# Editing a minibinder against a Rummeliibacillus ubiquitin-like protein

This site posed a mixed chemical problem: a binder had to cover hydrophobic side chains between a helix and a strand while accommodating the charges and hydrogen-bonding groups around them. The target was a ubiquitin-like domain-containing protein from Rummeliibacillus, possibly a single domain of it.

Target sequence: MNHKRVTIDFMQSGGGNYDIAISQKMTVKQLLQSLAASLHTSIDLNSVIKLPLKQKTMMPEDRFMDYSISNGELLVVYSEQDKKGES

Starting 79-residue binder: SLEKKVDKLFDEAMDYIIKNAPNLPVSLDPSKFSDDGSESFILYLEFEEYFDLFLETKDEKVFKEMKKIFKKIKKALSN

Co-folded model of the target and the binder:
């Protein structure tokens, strides 16, 4: 089982955070689709995920396995409206 | 390329799984994430293992096996 335990944080859009286990083989978009289905809520599937502990940003098509995610990683979700002047 | 075909297959399979059994790739309760012995969970784990094997070997025979496993997953989830 290659699932990793992470915290996903929706605070930028006014939501909460959740401790979850995820397959590292998913893309960002696939994770958000699965969460939308499991939480019975609408999530912006074009969101990006910032990894503050690694100072990286994942785009919707990026897979978690390519970013060396550790157990305890923080995933901060930014919707398209929340994207700021990242360089 | 063969890598592109495998990525496309994996995305197609994951999209199907998310639609029909979203708890396979994501658990909202990590303390309860365990193998329940169901056919679909066993097939899902096998599919992920073959994807890892493809990444290591880049073997077209592994890609063909992944296609067979996905067909079994679709059958198991469709009732």
């Amino acid at each position: 089982m290659n699932h990793k335990r992470v915290t996903i944080d929706f605070m930028q859009s006014g939501g909460g955070n959740y401790d979850i286990a995820i397959s590292q083989k998913m893309t960002v978009k696939q994770l958000l689709q699965s969460l939308a289905a499991s939480l019975h809520t609408s999530i912006d599937l074009n969101s990006v995920i910032k990894l503050p502990l690694k100072q990286k940003t994942m785009m919707p098509e990026d897979r978690f396995m390519d970013y060396s995610i550790s157990n305890g990683e923080l995933l901060v979700v930014y919707s398209e409206q929340d994207k700021k002047g990242e360089s | 390329s063969l890598e592109k075909k495998v990525d496309k297959l994996f995305d197609e399979a994951m999209d199907y799984i998310i639609k029909n059994a979203p708890n396979l790739p994501v658990s909202l309760d990590p303390s309860k994430f365990s193998d329940d012995g169901s056919e679909s969970f066993i097939l899902y784990l096998e599919f992920e293992e073959y994807f890892d094997l493809f990444l290591e070997t880049k073997d077209e025979k592994v890609f063909k096996e992944m296609k067979k496993i996905f067909k079994k997953i679709k059958k198991a989830l469709s009732n």

All structures and binding effects described here were computed, not measured. Each mutant was made from the incumbent, the best design up to that point, and compared with it.

## Y44F

Binder Y44, in helix 3, lay against target H3. In the modelled complex, Y44F bound more favorably than the starting design and became the incumbent.

The ring still met H3, while binder E48 gained contact with target N2 and binder P25 lost a backbone hydrogen bond to H3. The ring apparently sufficed without its hydroxyl.

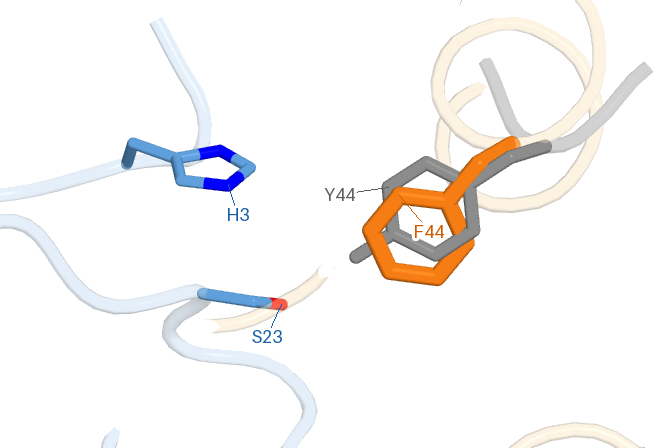
Y44F beside target H3 and S23, with the old side chain gray, the new one orange and target residues blue. Throughout, dashed lines are the polar contacts of just the one model drawn; some don't hold up in repeat predictions, and the text doesn't count them.

## S27Y+F33Y

Binder loop residue S27 paired its backbone with that of target A21, and F33 in helix 2 touched target H3. Introduced together, the edits improved predicted binding and were kept.

Y27 retained the pairing and reached H3, while Y33 contacted target M1 and H3 and hydrogen-bonded to the backbone of N2 and H3. Tyrosine's combination of ring and hydroxyl plausibly suited this terminal loop, though neither edit was tested alone.

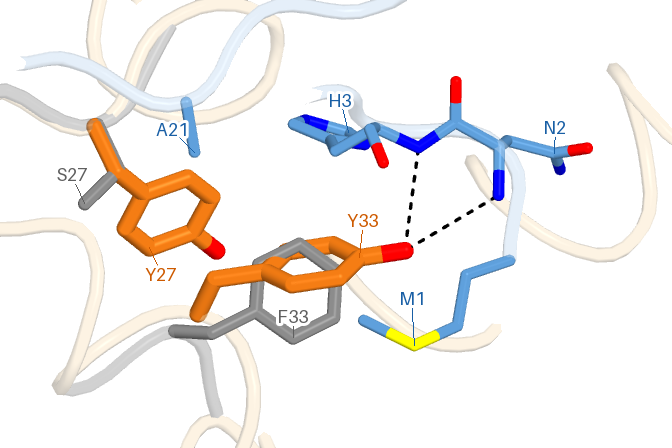
S27Y+F33Y with target M1, N2, H3 and A21.

## D35Q

Binder D35, in helix 2, had no lasting target contact. With D35Q, predicted binding was roughly preserved, and the incumbent stayed.

Glutamine found no partner either, suggesting that this charge mattered little to the interface.

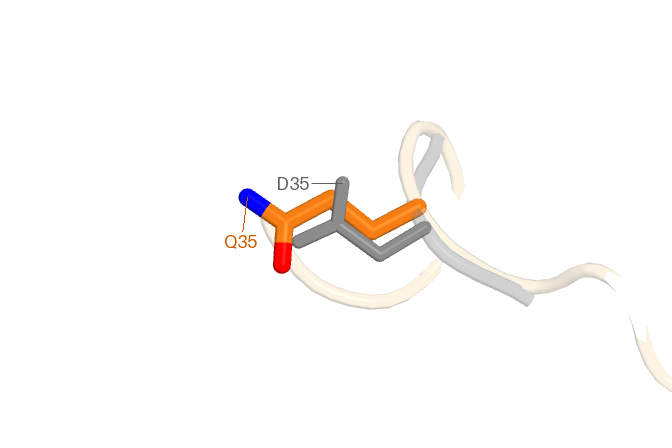
D35Q, with no target residue close enough to draw.

## D11S+F44Q+D52E+L55N

Binder D11 in helix 1 hydrogen-bonded to target Q30 and formed a salt bridge with R63. In helix 3, F44 touched target H3 and S23, D52 paired with target K25, and L55 grazed target M65. The mutant was expected to bind far more weakly and was dropped.

It could not be placed reliably on the target. Removing a carboxylate and an aromatic ring may have cost two anchors, but no single edit could be blamed.

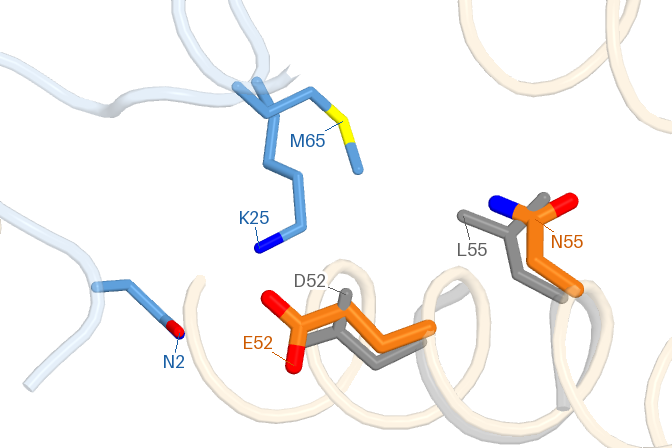
D52E+L55N laid onto the earlier design's pose, near target N2, K25 and M65.

## N23H+F51H

Binder loop residue N23 hydrogen-bonded to target S38, and F51 in helix 3 rested on target K25. In the model, the mutant bound about as favorably as the incumbent and was not adopted.

H51 added a hydrogen bond to K25, but H23 only brushed S38, and binder D7 lost its salt bridge to target R63. Gains and losses may have cancelled.

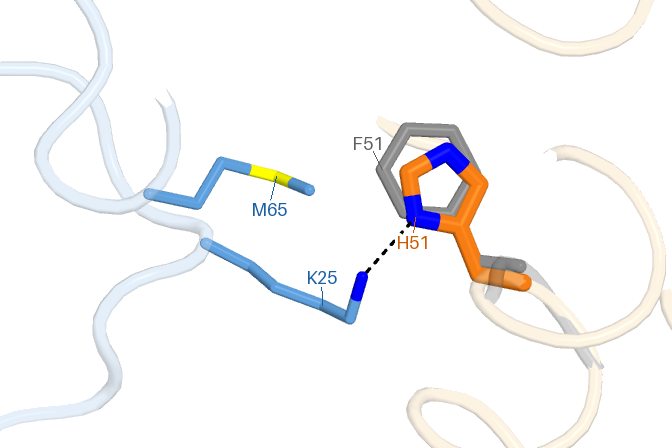
F51H with target K25 and M65.

## V26W

Binder loop residue V26 sat against a largely hydrophobic patch of target I22, M26, L31, S34 and L35. Introducing V26W impaired predicted binding, so valine stayed.

Tryptophan reached target I20 and hydrogen-bonded to S38, but left M26 and L31. Binder P22 and L24 lost their backbone hydrogen bonds to target S34 and H3, with P22 switching to S38. The bulky ring probably displaced the loop.

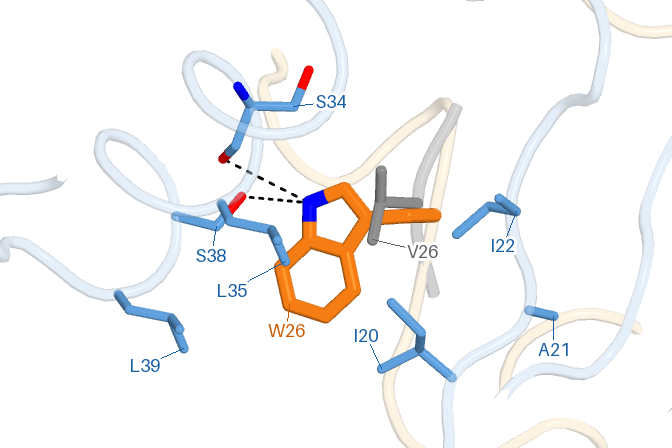
V26W among target I20, I22, S34, L35 and S38.

## P30L+Y33W+E48P+L55K

In binder helix 2, P30 lay on target R5, D19 and I20, and Y33 held the target's N-terminus. In helix 3, E48 hydrogen-bonded to target N2 and S23, and L55 skimmed target M65. Computed binding was greatly diminished, and the mutant was discarded.

No dependable binding arrangement emerged. Proline may have disrupted helix 3, and losing the hydrogen-bonding groups of Y33 and E48 could have added to the cost.

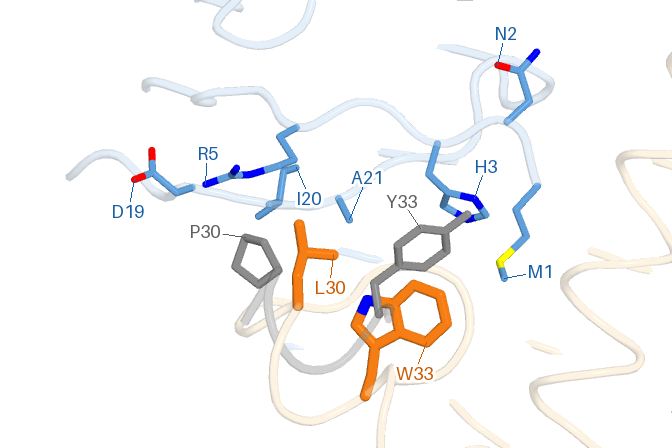
P30L+Y33W with target N2, H3, R5, D19 and I20.

## P22Y+F44Y

Binder loop residue P22 touched target A37 and made a backbone hydrogen bond to S34, while binder F44 met target H3 and S23. The mutant was predicted to bind much more weakly and was rejected.

Y22 kept its predecessor's contacts and added target S38, and Y44 hydrogen-bonded to S23, but binder V26 lost target L35. These changes hardly explained so large a drop. Lost proline rigidity may have compounded the reversal of Y44F.

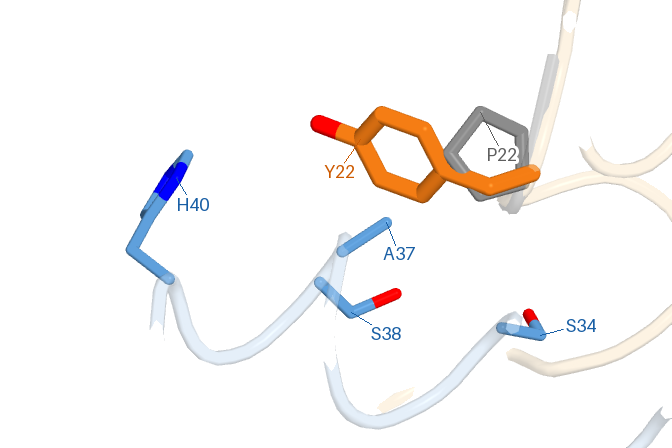
P22Y with target S34, A37, S38 and H40.

## I18F

Binder I18, in helix 1, nestled against the target helix at Q30, Q33 and S34. In the computed complex, I18F bound far less favorably than the incumbent, which stood.

Phenylalanine additionally reached target M26, but binder D11 and D15 both lost hydrogen bonds to Q30. The larger ring likely disturbed the fit between the helices.

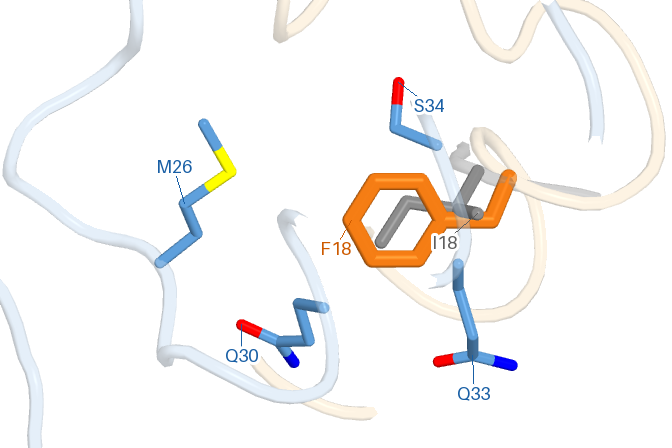
I18F with target M26, Q30, Q33 and S34.

## F10M+N79Q

Binder F10 in helix 1 leaned on target K25, while the terminal N79 had no stable contact. Together, the edits improved predicted binding and were carried forward.

M10 touched both K25 and target R63, whereas Q79 remained unengaged. Flexible methionine fitting along these long side chains seemed the likelier cause, although it was not isolated.

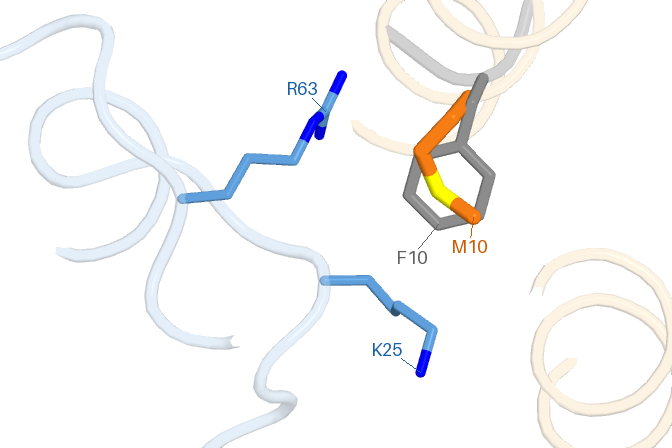
F10M with target K25 and R63.

## E3S

Binder E3, early in helix 1, made no persistent target contact. With E3S, modelled binding was essentially preserved, and the edit was not kept.

Serine also stayed clear of the target, which probably explained the indifference.

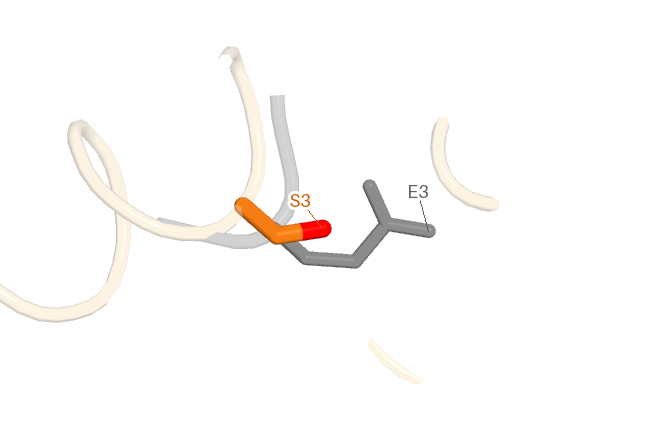
E3S, with no target residue near enough to show.

## V26A

Binder V26 still covered the patch around target I22, L31 and L35. The V26A mutant was expected to bind about as strongly, leaving the incumbent in place.

Alanine made only glancing contact with the patch, and contacts elsewhere held. The position apparently tolerated a smaller side chain better than a much larger one.

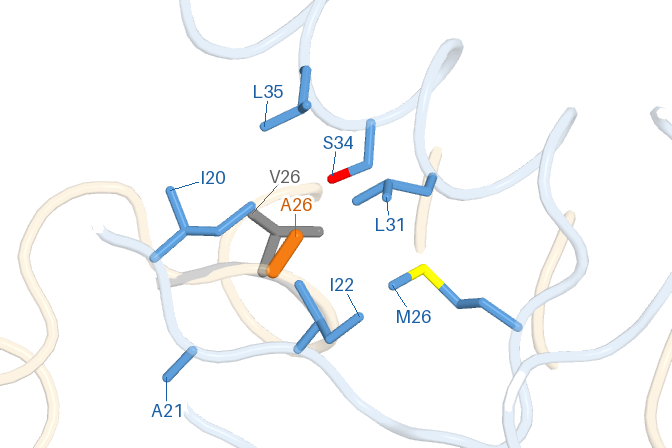
V26A facing target I22, M26, L31, S34 and L35.

## M10D+P25T

Binder M10 lay along target K25 and R63. Loop residue P25 touched target M26 and paired backbones with S23. Introducing M10D+P25T severely impaired predicted binding, and neither edit was retained.

T25 kept those contacts and hydrogen-bonded to target S34, but D10 scarcely reached K25, and binder D11 lost its salt bridge to R63. Aspartate may have been too short and polar despite the nearby positive charges, or the loop may have needed proline's stiffness.

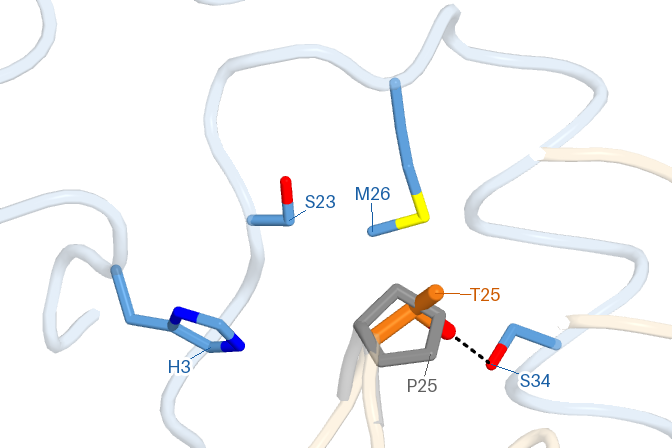
P25T with target H3, S23, M26 and S34.

## V26A+S34E+D35Q+E49D

Binder V26 occupied the hydrophobic patch, binder S34 and D35 in helix 2 lacked steady partners, and E49 in helix 3 grazed target N2. Predicted binding was enhanced, and this mutant became the incumbent.

E34 formed a salt bridge with target R5, and D49 hydrogen-bonded to N2. A26 touched the patch lightly and Q35 stayed free. Because V26A and D35Q had each been about neutral alone, the new polar contacts were the likeliest source of the gain.

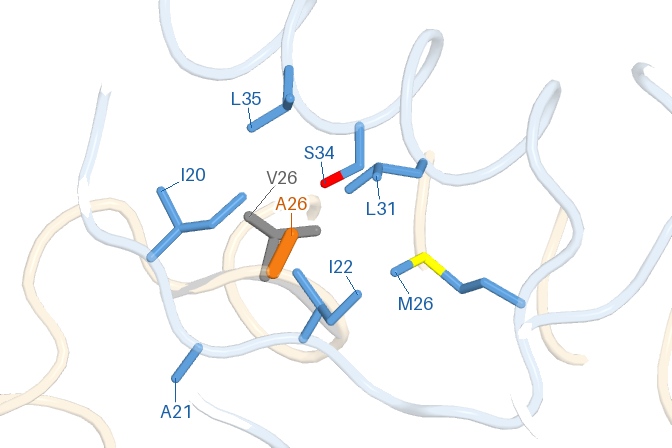
V26A near target I22, M26, L31, S34 and L35.

## M14Y+P25V+A26K+L28G

Binder M14 in helix 1 contacted target K25, M26 and Q30. In the loop, P25 paired with target S23, A26 skimmed the hydrophobic patch, and L28 covered target S38 and L39. In the model, the mutant bound far less favorably and was set aside.

Its position on the target was uncertain. Possible causes included crowding by tyrosine, a lysine facing nonpolar surface, and a slacker loop stripped of its leucine.

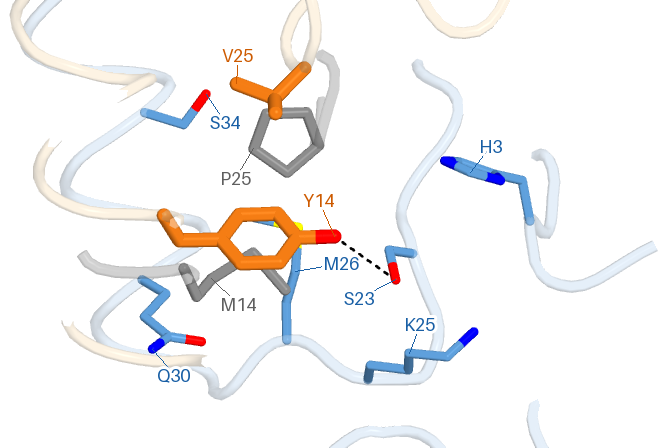
M14Y+P25V with target H3, S23, K25, M26, Q30 and S34.

## P22V+P25L+L28M+L45Y

In the binder loop, P22 engaged target S34 and A37, P25 met target S23 and M26, and L28 met target S38 and L39. L45 in helix 3 touched target N2. The mutant was predicted to bind far more weakly, so the incumbent remained.

The interface rearranged: V22 lost contact, L25 moved to target S38, M28 to target H3 and M26, and Y45 to H3. Replacing both prolines may have cost the loop its shape, though the edits were not separated.

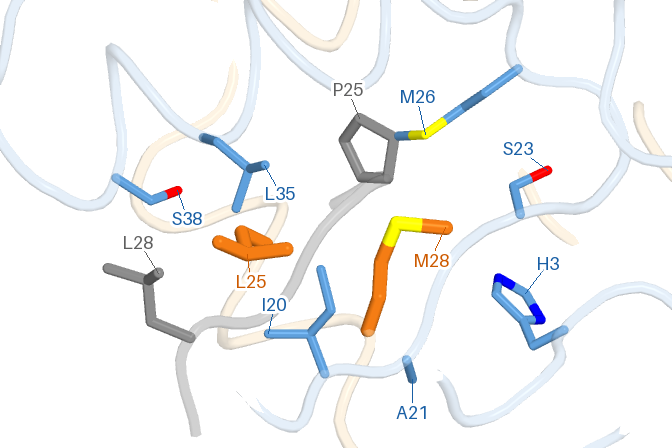
P25L+L28M near target H3, S23, M26 and S38, with the old binder laid onto the new pose.

## The final design and what the predictions favored

The best design carried F10M+V26A+S27Y+F33Y+S34E+D35Q+Y44F+E49D+N79Q and was predicted to bind far better than the start, with a confidently modelled interface.

Final sequence: SLEKKVDKLMDEAMDYIIKNAPNLPAYLDPSKYEQDGSESFILFLEFEDYFDLFLETKDEKVFKEMKKIFKKIKKALSQ

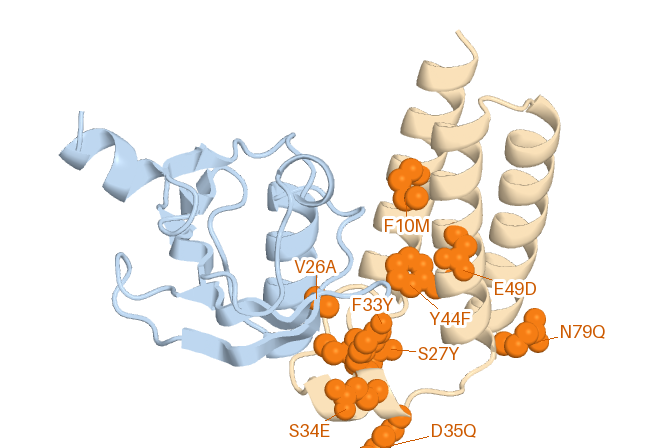
The final complex, with the target pale blue, the binder pale orange and side chains that differ from the start as orange spheres.

The predictions favored a binder loop whose backbone paired with target S23 and A21 through positions 25 and 27, with P22, P25 and L28 retained and a small alanine or valine at 26. In helix 1, they favored nonaromatic packing by M10, M14 and I18, beside aspartates at 7, 11 and 15 serving target R63 and Q30.

Around target H3, the preferred binder residues were aromatic: Y27, Y33 and F44. Acidic side chains completed the interface, with E34 facing target R5, E48 and D49 facing target N2, and D52 facing target K25. Binder positions 3 and 35 appeared to matter little.

The predictions disfavored bulky rings at binder positions 18 and 26, where added contacts came with lost hydrogen bonds. Replacing interface prolines or removing engaged carboxylates also looked risky, although that evidence came only from combined edits.